Student: The target is the catalytic subunit of a bacterial molybdopterin synthase: MVIVSKDPIDPATMFEKIEKSRGGSVLLHYAVVKQKVGSSVSEGIHFERVGDMEGELSAISSDMKRQWDIEDVLLVRRTGTLELGDIISLVAVSSPSSKDAFEACRHGLERLKGMKTITKAERFL

The starting design is a 70-residue minibinder: DDLEFLAEEEDGNITLSVFRSPDGKFIIIKAYLDGDEESYEMEFTVAVGSASFDLDTLIDLAWDFMRKLQ

How does it sit?

Tutor: All structures and outcomes here are computed, not measured, so real binding may differ. The binder's fourth strand pairs with a target strand, its S39, E41, E43 and T45 making backbone hydrogen bonds to target V32, Y30, L28 and V26. Binder M42 and F44, with L61, A62 and F65 from the helix, surround target F102.

Student: What does E37K+A62K do?

Tutor: Predicted binding is greatly reduced, and no reliable pose emerges. Loop residue E37 loses the charge that pairs with target K120, and a lysine replacing the small A62 may crowd target F102. Either could be responsible.

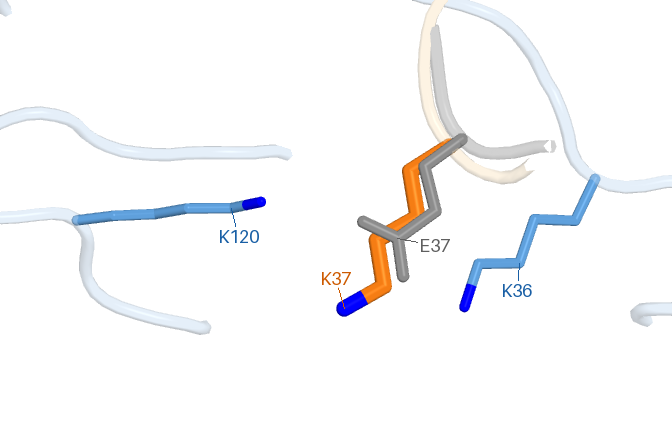
E37K near target K36 and K120, with the old side chain gray, the new one orange and target residues blue. Here and below, any dashes link polar atoms that lie close in one sampled model; the text counts only contacts that most of the models share.

Student: And Y40A+F65E?

Tutor: This candidate is predicted to be strongly deleterious. Alanine gives up most of Y40's packing against target H29 and A31. Binder E65 forms a salt bridge with target R106 but leaves H29 and C105, probably a poor trade.

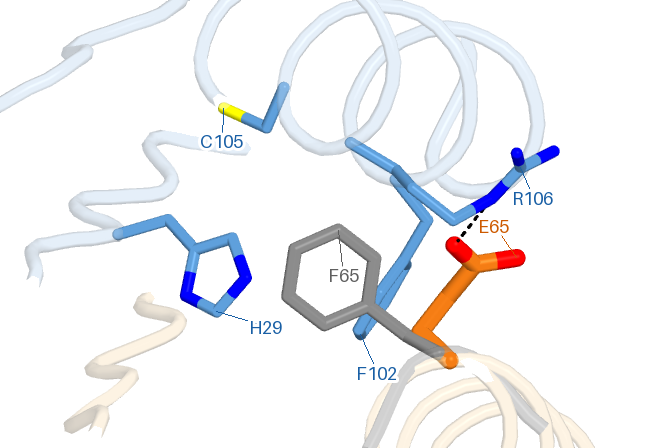
F65E with target H29, F102, C105 and R106.

Student: What about Y40W+S50D?

Tutor: Predicted binding is sharply reduced. The tryptophan keeps target H29 and A31 and adds K113, while binder loop position 50 makes no lasting contact either way. The contacts don't explain the loss.

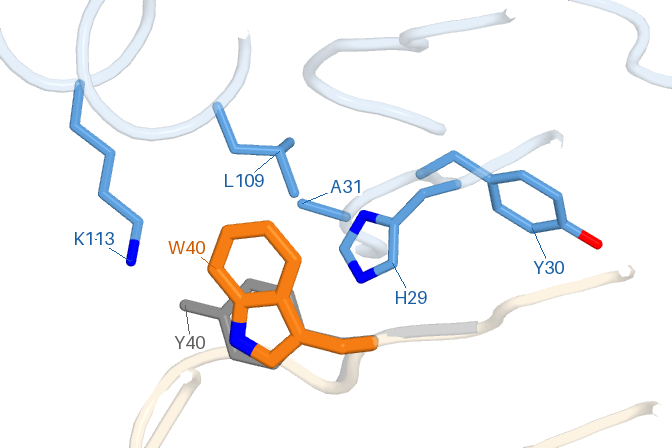
Y40W with target H29, A31 and K113.

Student: How does F44L+F65H fare?

Tutor: It is predicted to be highly deleterious. The binder adopts another pose, with both positions leaving target F102 for F15. Changing both phenylalanines may undo the hydrophobic cluster.

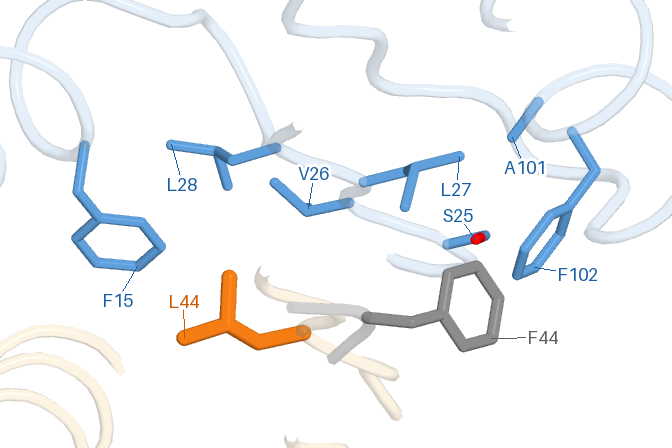
F44L with target F15, V26, L27 and F102.

Student: And E41R+S52D?

Tutor: Predicted binding is improved, and this becomes the parent sequence. Arginine keeps the backbone pairing and packing with target Y30, though another hydrogen bond to it goes. In a binder loop, D52 hydrogen-bonds to target S98, which serine only grazes. That may explain the gain, but neither substitution is tested alone.

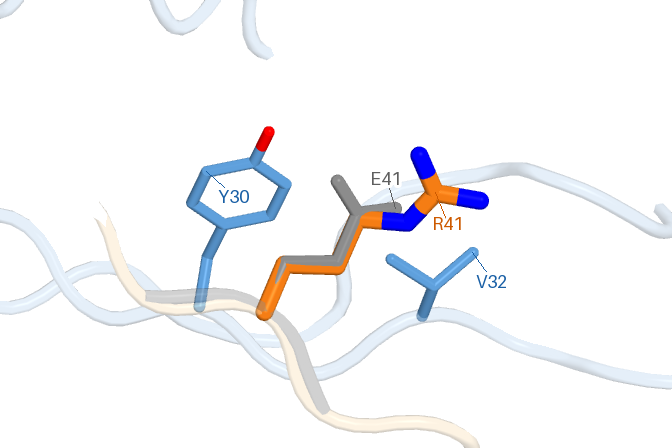
E41R beside target Y30 and V32.

Student: What does G35Y+F44W do to that parent?

Tutor: Predicted binding is greatly reduced. Binder loop position 35 keeps its backbone bond to target K34. The tryptophan hydrogen-bonds to target S25, but binder V46 and L61 lose contact with target S25 and S98 respectively, suggesting crowding.

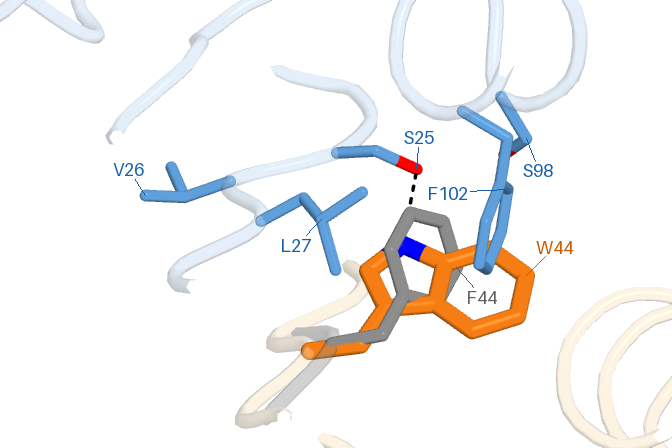
F44W among target S25, L27, S98 and F102.

Student: And E38D+E43P?

Tutor: The pair is predicted to be strongly deleterious. The pose changes, and the shorter D38 loses target I88. Proline lacks an amide hydrogen, which plausibly breaks the strand pairing with target L28.

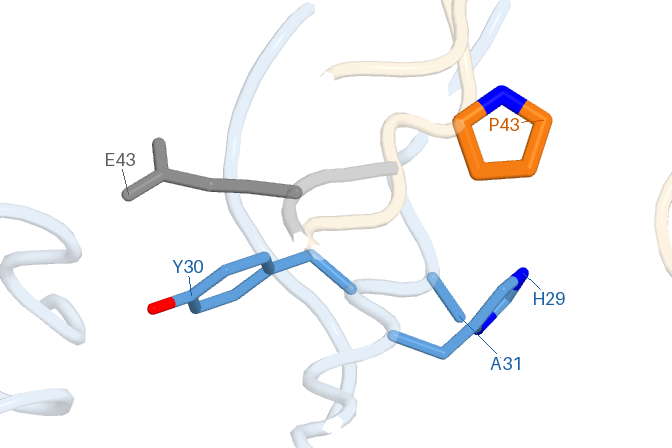
E43P near target H29, Y30 and A31, with the old binder laid onto the new pose.

Student: What about S39Q+F65I?

Tutor: Predicted binding is much reduced, with no dependable pose. Glutamine could in principle keep the backbone bond to target V32, whereas isoleucine may not span target H29, F102, C105 and R106 as the ring does. Their effects aren't separated.

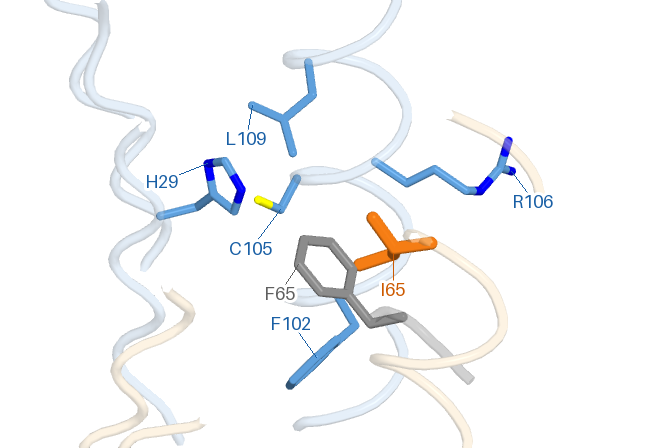
F65I with target H29, F102, C105 and R106.

Student: And E37D+F65Y?

Tutor: Predicted binding is essentially unchanged, so the parent sequence stays. Tyrosine preserves the ring's packing and hydrogen-bonds to target H29. The loop's salt bridge moves from target K120 to K36, while binder D52 loses its bonds to target S98.

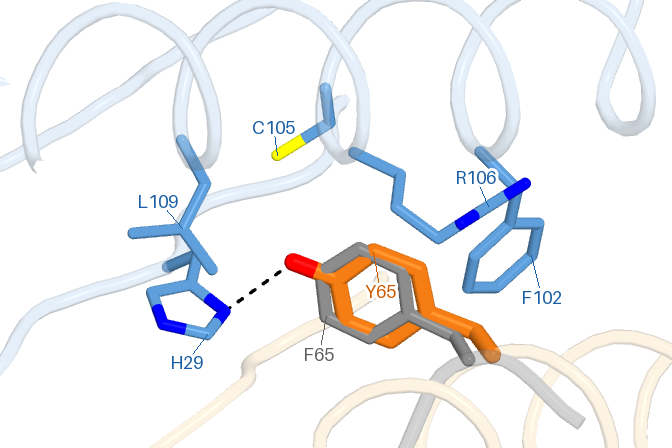
F65Y among target H29, F102, C105 and R106.

Student: How about S39D+A62R?

Tutor: It is predicted to be severely deleterious, leaving no trustworthy pose. Aspartate adds charge where the strand pairs with target V32, and arginine adds charge and bulk beside target F102. As with A62K, room may be lacking.

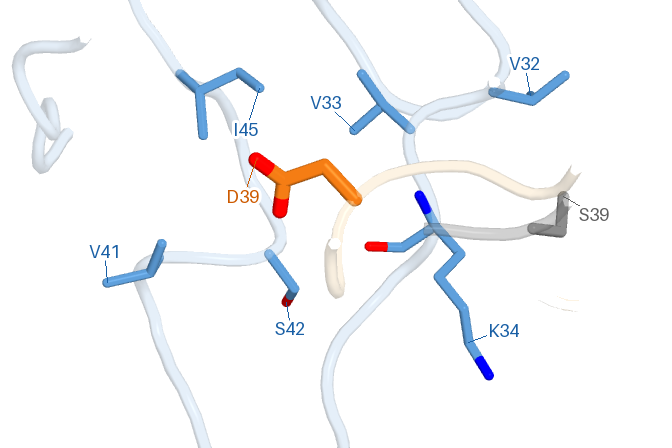
S39D laid onto the earlier design's pose, near target V32, V33 and K34.

Student: And Y40L+D52E?

Tutor: Predicted binding is reduced. Leucine still touches target H29 and A31, though perhaps less snugly than a ring. The longer E52 keeps its bond to the backbone of target S98 but loses the side-chain bond and packing there.

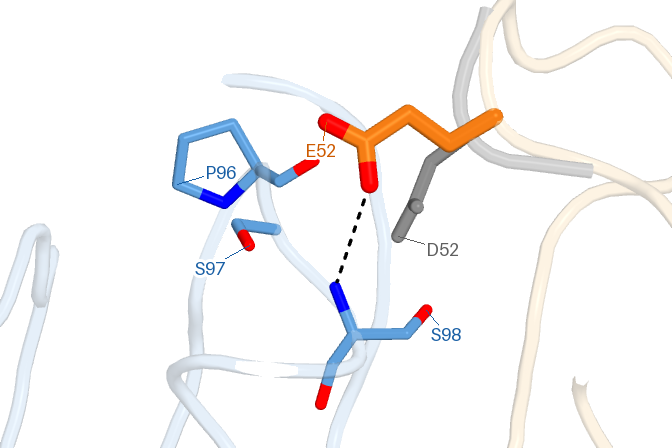
D52E beside target P96, S97 and S98.

Student: What does S39I+F44L do?

Tutor: It is predicted to be beneficial and becomes the parent sequence. Isoleucine keeps the pairing with target V32 and adds packing against K34. Leucine holds target L27 and F102 while releasing S25, V26 and S98. Binder A47 now pairs with target G24, extending the backbone pairing, which may outweigh contacts lost by binder V46, D52 and A62. This also casts suspicion on F65H in the earlier F44L candidate.

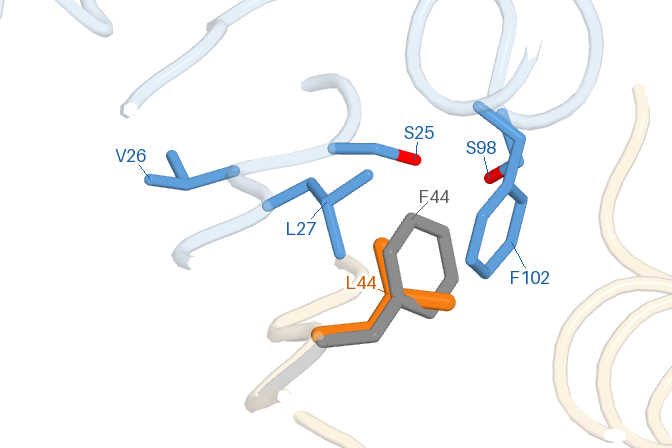
F44L with target S25, L27, S98 and F102.

Student: And E38V+V48I?

Tutor: This candidate is predicted to be neutral and isn't kept. Valine only brushes target I88, where E38 rests, and binder loop position 48 still has no stable contact.

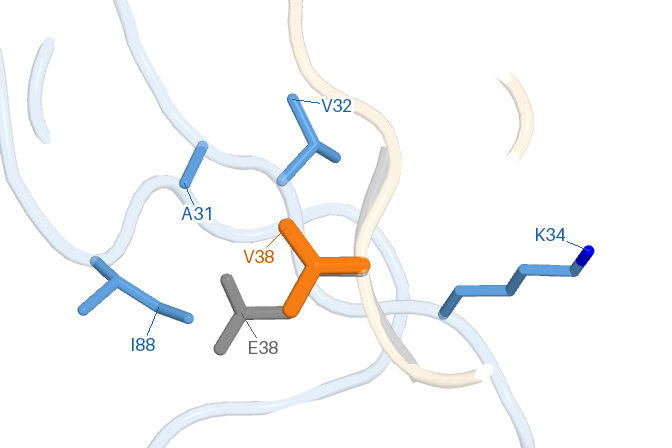
E38V near target A31, V32, K34 and I88.

Student: What about E37L+L69Y?

Tutor: Predicted binding is greatly reduced. The pose shifts as leucine settles against target L84 and helix position 69 trades target H29 for R106, L109 and E110. Binder D34 and G35 lose their hold on target K34, which is probably costly.

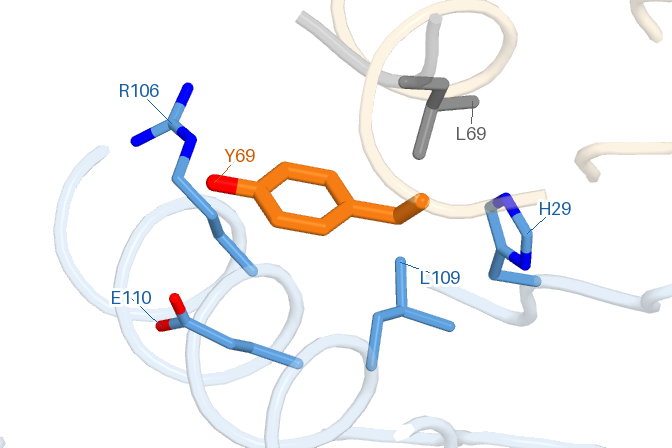
L69Y with target H29, R106, L109 and E110.

Student: And D64S+L69Y?

Tutor: Predicted binding is about unchanged, and the parent sequence stands. The tyrosine contacts target L109 instead of H29, while binder S64 just skims target R106. L69Y thus seems tolerable, implicating E37L, or the combination, in the previous candidate.

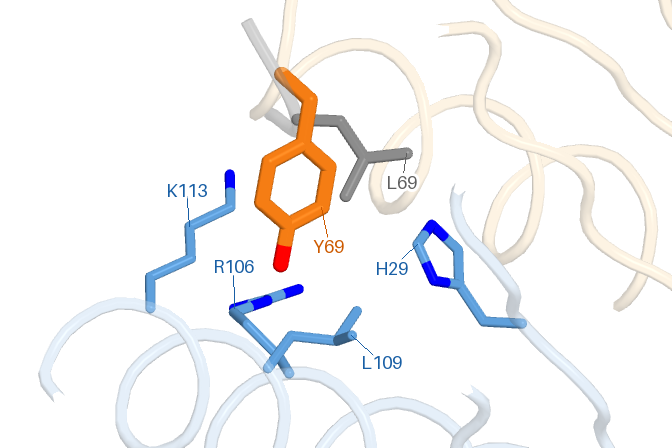
L69Y with target H29, R106, L109 and K113.

Student: How does D34E+E37V fare?

Tutor: It is predicted to be neutral and isn't adopted. On the binder's third strand, E34 preserves the salt bridge to target K34. Binder V37 pairs with that lysine's backbone and touches target K36, whereas E37 makes only glancing contact in this parent.

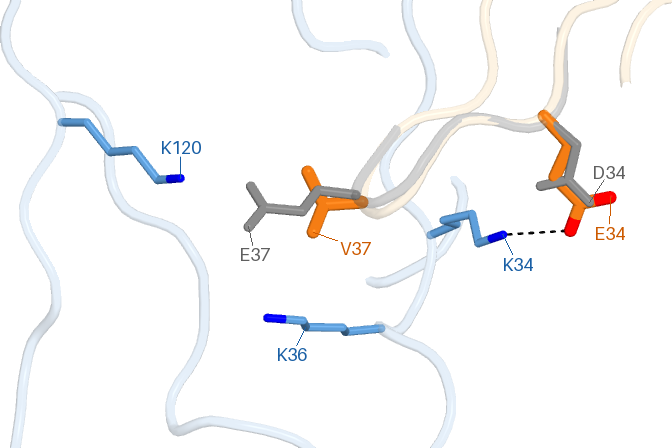
E37V and D34E near target K34, K36 and K120.

Student: Which design comes out best?

Tutor: The one carrying S39I+E41R+F44L+S52D, with improved predicted binding over the start and a confidently modelled interface: DDLEFLAEEEDGNITLSVFRSPDGKFIIIKAYLDGDEEIYRMELTVAVGSADFDLDTLIDLAWDFMRKLQ

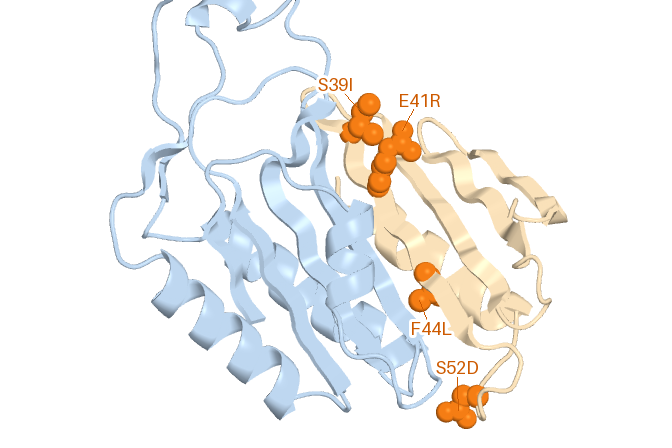
The final complex, target pale blue and binder pale orange, with side chains that differ from the start as orange spheres.

Student: So what does this target want?

Tutor: The predictions favor a binder strand, positions 39 to 47, paired along target V32 to G24, and a hydrophobic cluster of binder M42, L44, L61 and F65 around target F102. On the binder, they favor phenylalanine or tyrosine at 65, tyrosine at 40, isoleucine at 39 together with leucine at 44, and aspartate at 52 together with arginine at 41. Either acidic residue at 34 can meet target K34.

They disfavor proline in the strand, long positive side chains at 62, tryptophan at 40 or 44, and glutamate, histidine or isoleucine at 65. Each of those comes from a paired substitution, so the individual blame remains an inference.